The target is a bacterial nucleotide binding methyltransferase.

Target sequence: MHHFLKANGTFIFSIEHPVFTAEGSQDFIYDEDGNIISFPVDHYFDSGKRTVHFLGQDMTKYHRTITQYFESLRQNGFRVDQLKEPTPGEEMQDIPGMRDEFRRPMMLIFSATNIK

Starting nanobody, numbered sequentially like the target: QVQLQESGGGLVQAGGSLRLSCAASGRTFSIPVMGWFRQAPGKEREFVAAVFKSSGSTYYADSVKGRFTISRDNAKNTVFLQMNSLKPEDTAVYYCAGESRYLGDGILVVEIYWGKGTQVTVSS

A model of the two together, with the target as the first chain:
Amino acid sequence: MHHFLKANGTFIFSIEHPVFTAEGSQDFIYDEDGNIISFPVDHYFDSGKRTVHFLGQDMTKYHRTITQYFESLRQNGFRVDQLKEPTPGEEMQDIPGMRDEFRRPMMLIFSATNIK
Amino acid sequence: QVQLQESGGGLVQAGGSLRLSCAASGRTFSIPVMGWFRQAPGKEREFVAAVFKSSGSTYYADSVKGRFTISRDNAKNTVFLQMNSLKPEDTAVYYCAGESRYLGDGILVVEIYWGKGTQVTVSS
């Protein structure tokens, strides 16, 4: 999901991280005891449609590489000033399950300036 | 195993609102997506809304977009459906659903869980 604040200024927006969207399932692989095995990353350079199947429903998501996002901004007259991959704050890390957010990035935040 | 329990159904006049809740218990760590389906008498069960655990991304059937909002409280393993601007056509039994995925002995296991359903009746 993108947020556009201003055409002539600095704006900040977020997307689902390309590492998070690449494989399509958008979840960890667990063993039967509930331990995280890994978070799958696959088909990363095969940008485009991903279909998540939920009980006969097809929910469409899209995957793009980091390069595709960066170049789209640059080609449209923006300079990328910062990237952020947010993680839970120190005070949240003792909450059960919150440390799992360190096992993969979920969001990517751009700070960009319109230089056209 | 996973058990799903719906609550919040009832009778409401057209234009009114209801909030459904679905509490999940048991082995809930492996349920990446939860949602709501509904079934009116004599009709097929149809998709209403879904929400992802990790991203919080939401999806809606076209018939409810803009009127219904799904949300999820991962700490309580509870999913909510806020239903506004209700219409007689929304009358149905609403079912909470979830799909579990995990590796058992190196094999991907997919299990489907349904709640018992809660009746929503919208009068004109």

All structures and binding outcomes described here come from computed predictions, and none from measurement.

## Trial 1: CDR2 and CDR3

Mutating the binder's Phe52 to Asp, Ser55 to Gly, Tyr59 to Gln and Arg101 to Gly leaves predicted binding essentially unchanged. Asp52 trades packing against the target's Val52, Met59 and Lys61 for a salt bridge to Lys61, but sits near the like-charged Glu16. Gly55 loses a hydrogen bond to the target's Glu16, Gln59 and Gly101 make only glancing contact, and the pose shifts. Gains and losses may cancel, and the parent sequence is retained.

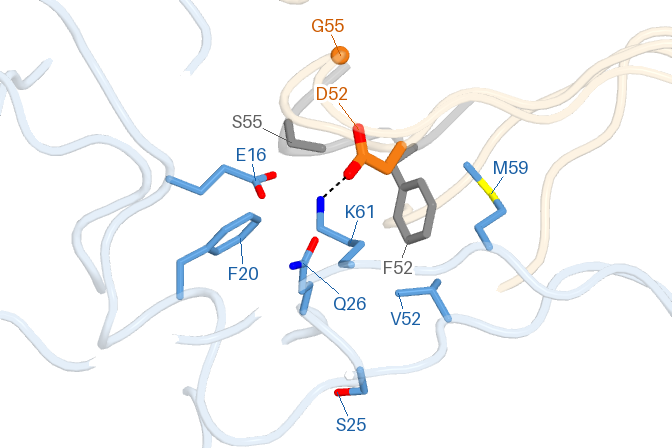
Phe52 to Asp and Ser55 to Gly near the target's Glu16, Phe20 and Lys61, with old side chains gray, new ones orange and target residues blue. These views use one predicted model apiece and draw its polar contacts as dashes; the text follows the consensus of the predictions, so the two can differ.

## Trial 2: Position 35

Gly35 to Thr, in CDR1, is predicted to be tolerated. Threonine rests against the target's Phe54, which glycine only grazes, but the binder's Val33 and Ala50 lose contact with that ring. Packing seems to be redistributed without net benefit, and the mutation is not kept.

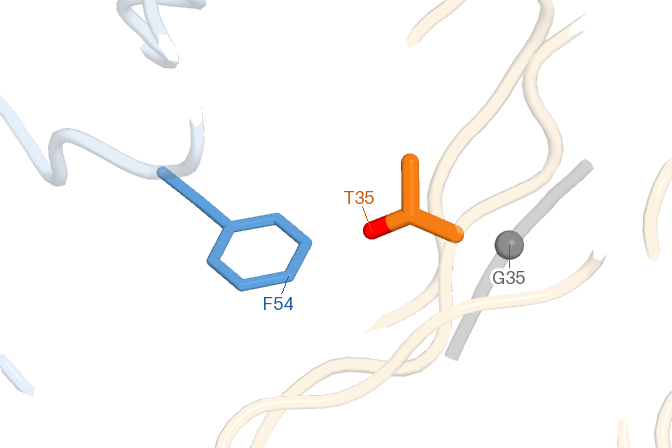
Gly35 to Thr beside the target's Phe54.

## Trial 3: Position 59

With Tyr59 mutated to Trp in CDR2, the design ranks about the same. Tryptophan preserves packing against the target's Met59 and Lys61 but lacks tyrosine's hydrogen bond to the Thr60 backbone, which appears dispensable in this pose. The parent sequence stands.

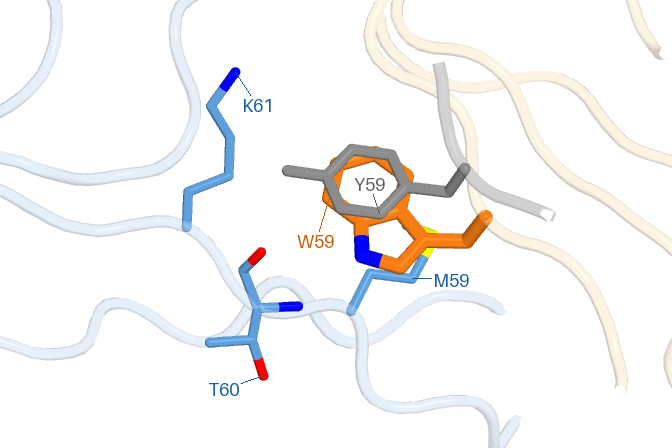
Tyr59 to Trp with the target's Met59, Thr60 and Lys61.

## Trial 4: Position 35

Gly35 to Asp is predicted to be severely damaging and is discarded. No reliable pose emerges, so the cause is uncertain. Since the similarly sized threonine is tolerated, the likely problem is burying a charge beside the target's hydrophobic Phe54.

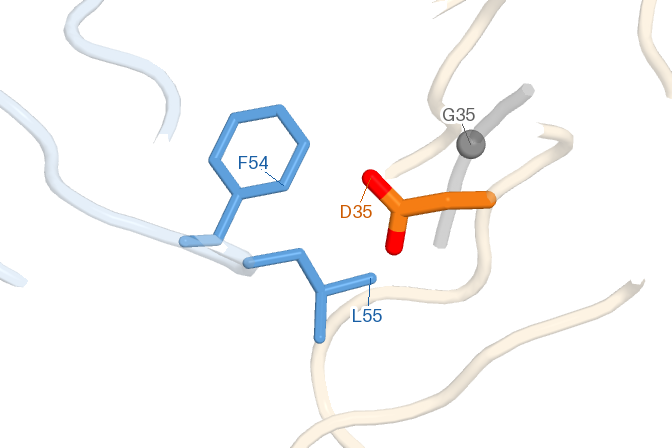
Gly35 to Asp near the target's Phe54 and Leu55.

## Trial 5: Position 32

The CDR1 mutation Pro32 to Val is predicted to bind far better and becomes the parent sequence. Proline contacts the target's Asp27, whereas valine lies against Tyr30, a more natural partner for a nonpolar side chain. The pose shifts, bringing the binder's Val33 onto the target's Leu55, and framework Phe47 onto the target's Phe54 and Met59, while some earlier contacts lapse. Releasing proline's backbone constraint may let this hydrophobic face seat better.

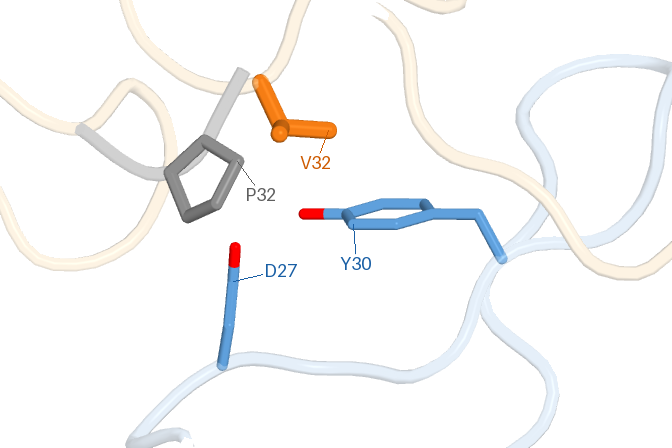
Pro32 to Val with the target's Asp27 and Tyr30.

## Trial 6: Position 109

Val109 to Ile, in CDR3, ranks lower and is dropped. Neither side chain makes lasting contact with the target, so local contacts do not explain the result. The effect may be indirect: the binder's Val32 moves from the target's Tyr30 to Asp27, and Val33 leaves the target's Leu55, undoing part of the preceding rearrangement.

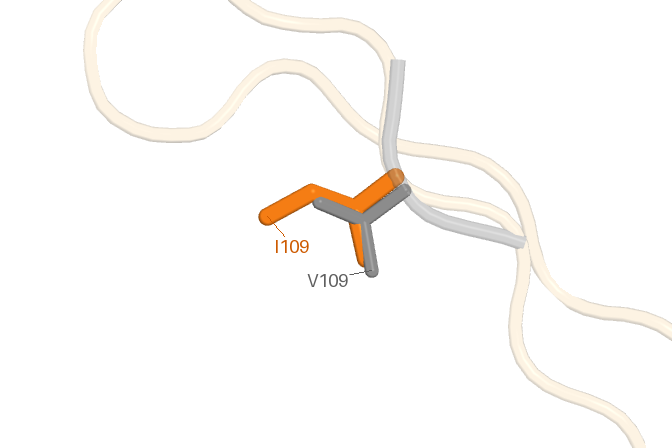
Val109 to Ile, with no target residue close enough to be drawn.

## Trial 7: Position 59

Tyr59 to Phe is expected to reduce affinity and is not adopted. In the current pose, tyrosine touches the target's Phe54 and Met59, while phenylalanine retains only Met59. The binder's Val32 and Val33 again lose the target's Tyr30 and Leu55. Because tryptophan is tolerated in the starting design, this may reflect the fit of the new pose more than a general need for the hydroxyl.

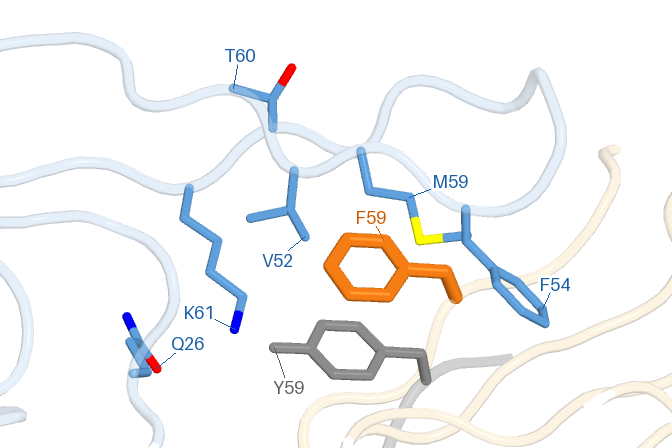
Tyr59 to Phe near the target's Phe54, Met59 and Lys61.

## Trial 8: CDR3

Together, Glu99 to Asp, Tyr102 to Asn, Gly104 to Ile and Ile112 to Leu greatly reduce predicted binding, and the set is rejected. In the parent sequence, Glu99 and Ile112 meet the target's Leu55, while Tyr102 and, marginally, Gly104 meet its Glu32. Both areas are thus perturbed at once, but the variant has no dependable pose, and this trial cannot single out a cause.

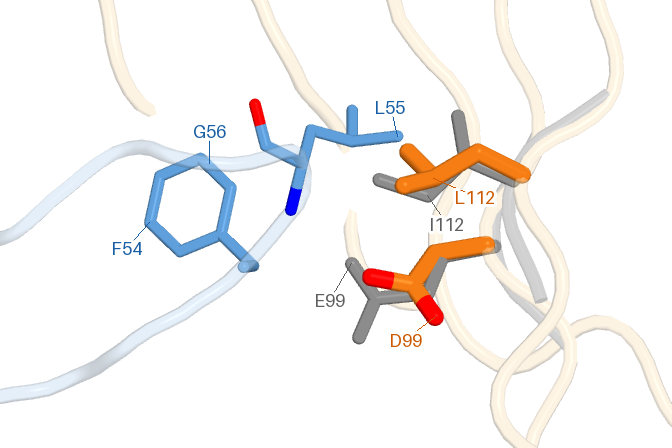
Glu99 to Asp and Ile112 to Leu near the target's Phe54, Leu55 and Gly56, with the variant laid onto the earlier design's pose.

## Trial 9: CDR1 and CDR2

A variant combining Phe29 to Leu, Gly35 to Ser, Phe52 to Val and Ser54 to Asn ranks far lower and is set aside. Asn54 keeps a hydrogen bond to the target's Arg104 and adds one to the Gln26 backbone. However, Val52 loses phenylalanine's contacts with the target's Val52 and Phe54, Leu29 no longer reaches its Asp33, and Ser35 hardly engages it. Lost packing may outweigh the polar gain, although no mutation is isolated.

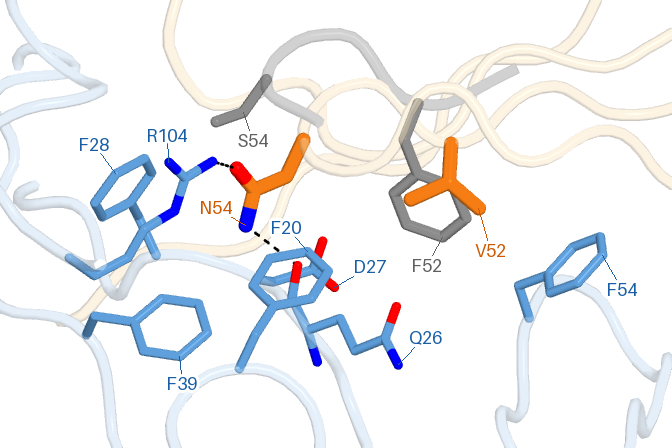
Ser54 to Asn and Phe52 to Val near the target's Gln26, Phe28, Phe54 and Arg104.

## Trial 10: Position 99

On its own, Glu99 to Asp is predicted to bind far worse, so glutamate stays. Glutamate lies along the target's Phe54 and Leu55 and hydrogen bonds to the Leu55 backbone. Aspartate, one methylene shorter, keeps only the Phe54 contact, and the pose shifts. With charge conserved, reach is the probable requirement, and this mutation could account for much of the loss in trial 8.

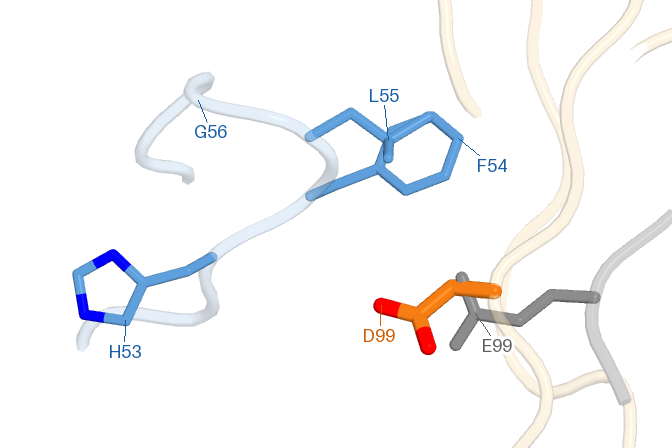
Glu99 to Asp beside the target's Phe54 and Leu55.

## Trial 11: Position 55

Predicted binding falls sharply when Ser55, in CDR2, is mutated to Glu, and the parent sequence is unchanged. Like serine, glutamate touches the target's Phe20. It also reaches Gln26 and forms a salt bridge with Lys61, but approaches the acidic Asp27. Repulsion and added bulk may cost more than the bridge returns, particularly as the binder's Val32, Val33 and Phe47 lose contacts.

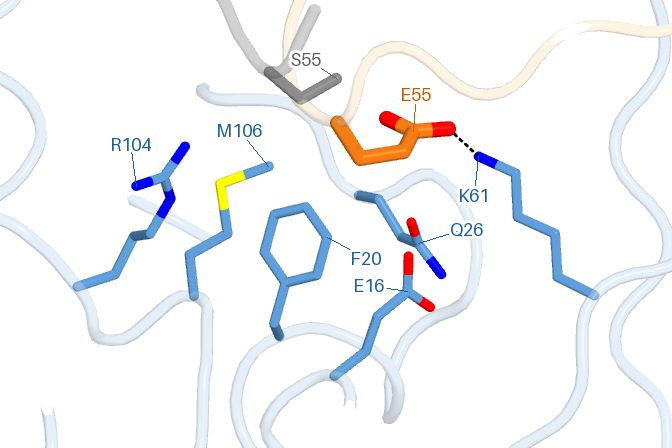
Ser55 to Glu among the target's Glu16, Phe20, Gln26 and Lys61.

## Trial 12: Position 102

The CDR3 mutation Tyr102 to Gln is predicted to be damaging and is not retained. The tyrosine ring lies across the target's Asp31 and Glu32, which glutamine merely brushes, and the binder's neighbouring Leu103 loses the target's Ile29. A broad ring seems to support this stretch better than a flexible amide.

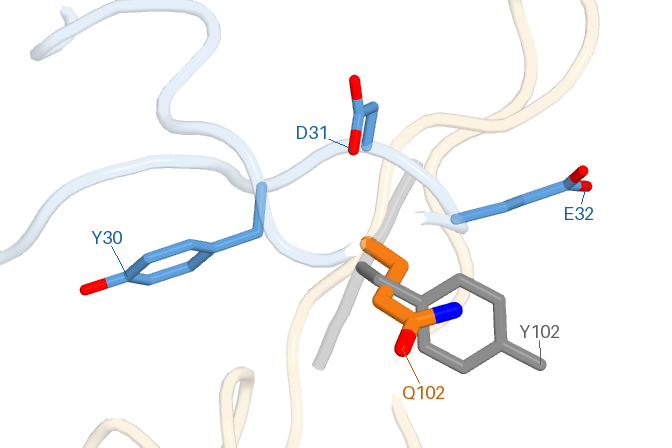
Tyr102 to Gln with the target's Tyr30, Asp31 and Glu32.

## Trial 13: Position 27

Arg27 to Leu, in CDR1, ranks much lower and is discarded. Arginine hydrogen bonds to the backbone of the target's Glu32, whereas leucine has no side-chain donor and finds no stable contact. Losing this tether may loosen CDR1, since the binder's Val32 and Val33 also leave the target's Tyr30 and Leu55.

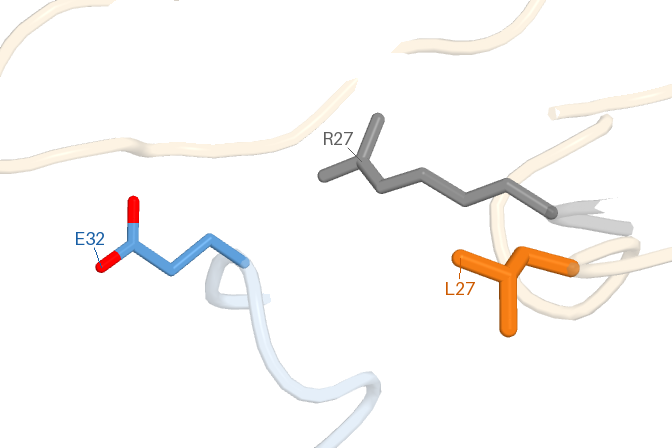
Arg27 to Leu near the target's Glu32.

## Trial 14: Position 35

Gly35 to Tyr is expected to reduce affinity drastically and is rejected. Glycine lies at the edge of contact with the target's Leu55, and the variant yields no trustworthy pose. A cramped, nonpolar site would explain why threonine fits while aspartate and tyrosine do not.

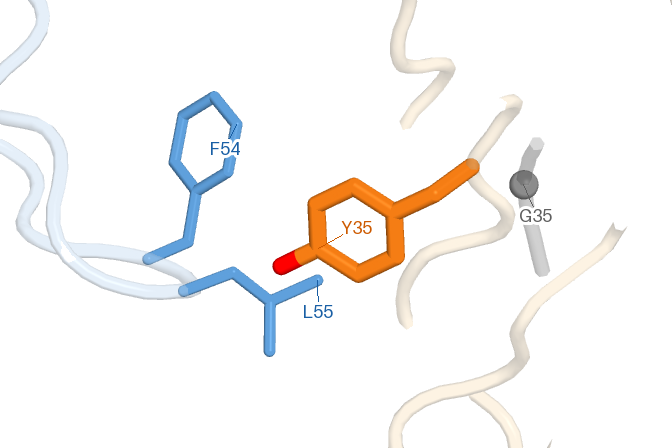
Gly35 to Tyr near the target's Phe54 and Leu55.

## Trial 15: Position 57

Predicted binding is improved by Ser57 to Lys, in CDR2, and this mutation joins Val32 in the parent sequence. Serine only skims the target's Phe20, while the longer lysine reaches Glu16, lying against it and forming a salt bridge. This charge pairing plausibly supplies the gain, even though the binder's Asp105 now approaches the target's like-charged Glu32.

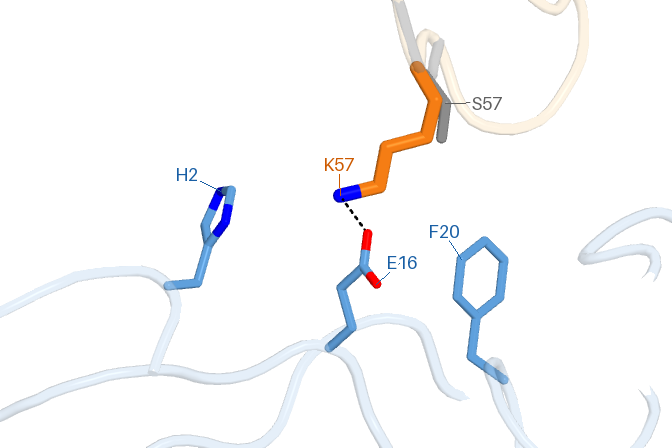
Ser57 to Lys with the target's His2, Glu16 and Phe20.

## Trial 16: Position 55

The Ser55 to Pro variant is predicted to bind worse and is dropped. Proline contacts the target's Met98 and Glu101 instead of Phe20, and the binder's Lys57 loses its packing against the target's Glu16. Given that glycine is accepted within the combination of trial 1, this position may need a small residue that leaves the loop unconstrained.

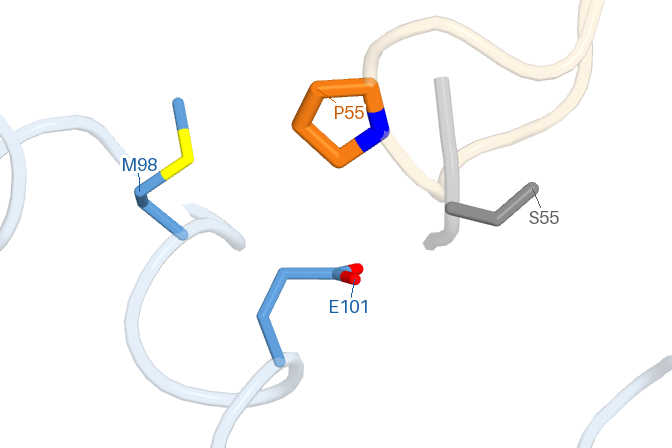
Ser55 to Pro near the target's Met98 and Glu101, with the old binder laid onto the new pose.

## Trial 17: CDR1 and CDR2

The combination of Phe29 to Gly, Ser30 to Val, Lys53 to Arg and Lys57 to Asn is predicted to be advantageous, and all are carried forward. Gly29 gives up most contact with the target's Glu32 to Gly34 loop, but Val30 now meets Glu32. Arg53 lies against the target's Tyr30 and hydrogen bonds to it, where lysine has no persistent partner. Asn57 exchanges the salt bridge with the target's Glu16 for a hydrogen bond to Gln26. The bridge is therefore replaceable, but the gain belongs to the set as a whole.

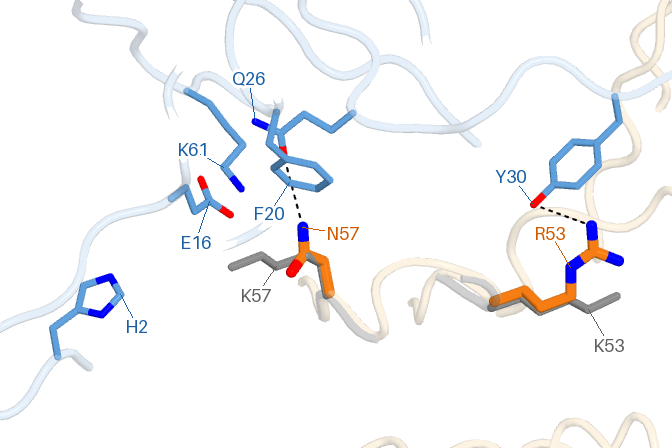
Lys57 to Asn and Lys53 to Arg near the target's Glu16, Gln26 and Tyr30.

## Trial 18: Position 27

Mutating Arg27 to Tyr greatly reduces predicted binding, so arginine remains. The hydrogen bond to the backbone of the target's Glu32 disappears, and new contacts with Glu32 from the binder's Thr28 and Gly29 do not compensate. As leucine also fares poorly, arginine's long, positively charged side chain appears well suited to this acidic loop.

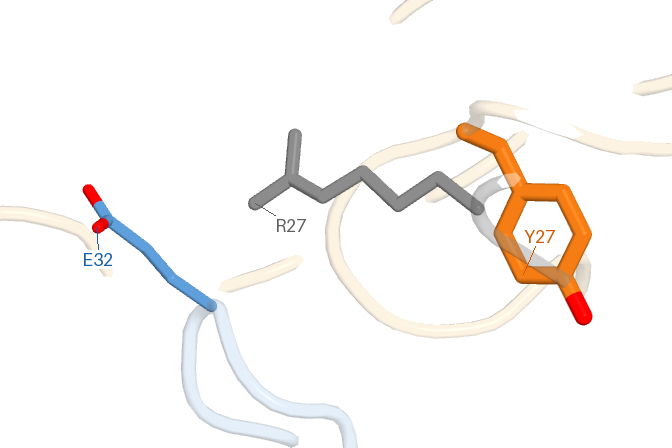
Arg27 to Tyr near the target's Glu32.

## Trial 19: Position 103

Leu103 to Tyr, in CDR3, ranks far lower and is not kept. Backbone hydrogen bonds to the target's Tyr30 and Glu32 survive, but tyrosine touches only Ile29, whereas leucine contacts both Ile29 and Ile37. A branched aliphatic side chain probably fits this pair better than a larger, flat ring.

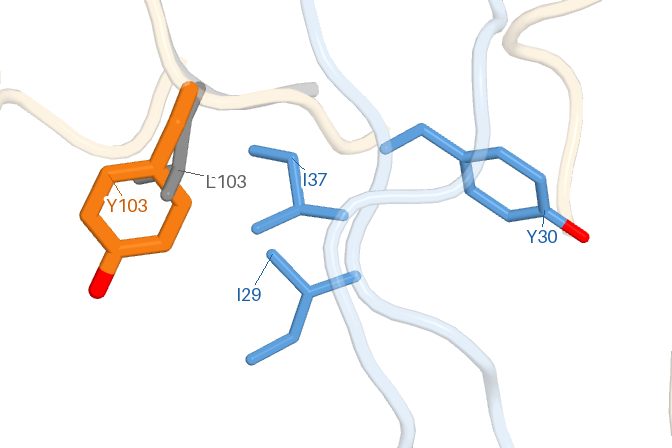
Leu103 to Tyr with the target's Ile29, Tyr30 and Ile37.

## What the target wants from a binder

The best design is that of trial 17, which carries Gly29, Val30, Val32, Arg53 and Asn57. It is predicted to bind far better than the starting nanobody, with a confidently modelled interface.

Final sequence: QVQLQESGGGLVQAGGSLRLSCAASGRTGVIVVMGWFRQAPGKEREFVAAVFRSSGNTYYADSVKGRFTISRDNAKNTVFLQMNSLKPEDTAVYYCAGESRYLGDGILVVEIYWGKGTQVTVSS

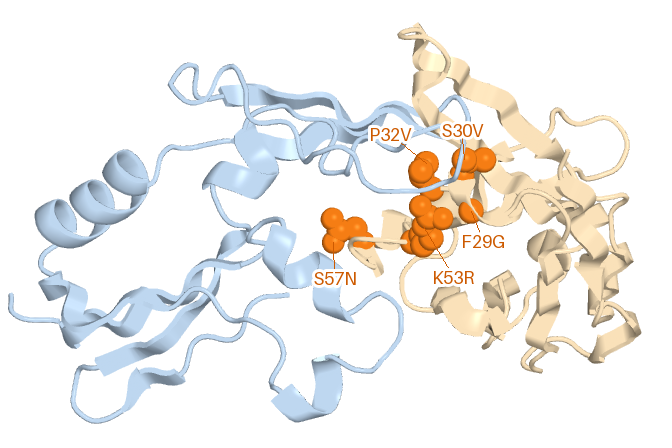
The final complex, with the target pale blue, the binder pale orange and side chains that differ from the start as orange spheres.

The predictions favor close hydrophobic coverage of the target's Phe54 and Leu55, provided by the binder's Val33, Phe37, Phe47, Ala50, Phe52, Tyr59 and Ile112. Binder position 99 appears to need glutamate's length to reach the Leu55 backbone, and position 35 is best kept small and uncharged.

Along the target's loop from Ile29 to Ile37, the predictions favor valine at binder position 32, arginine at 27, an aromatic ring at 102 and leucine at 103. Valine at 32 gives the largest predicted gain, while Val30 and Arg53 are supported only as part of a combination.

In CDR2, the favored arrangement has Ser54 bonded to the target's Arg104, a small residue at binder position 55 beside the target's Phe20, and a polar side chain at 57 that reaches the target's Glu16 or Gln26.

The predictions argue against charge or bulk at binder position 35, glutamate or proline at 55, phenylalanine at 59, and replacing Arg27 with leucine or tyrosine. Even conservative mutations, such as Glu99 to Asp and Val109 to Ile, can lower predicted affinity, and many lower-ranking variants share the loss of contact between the binder's Val33 and the target's Leu55.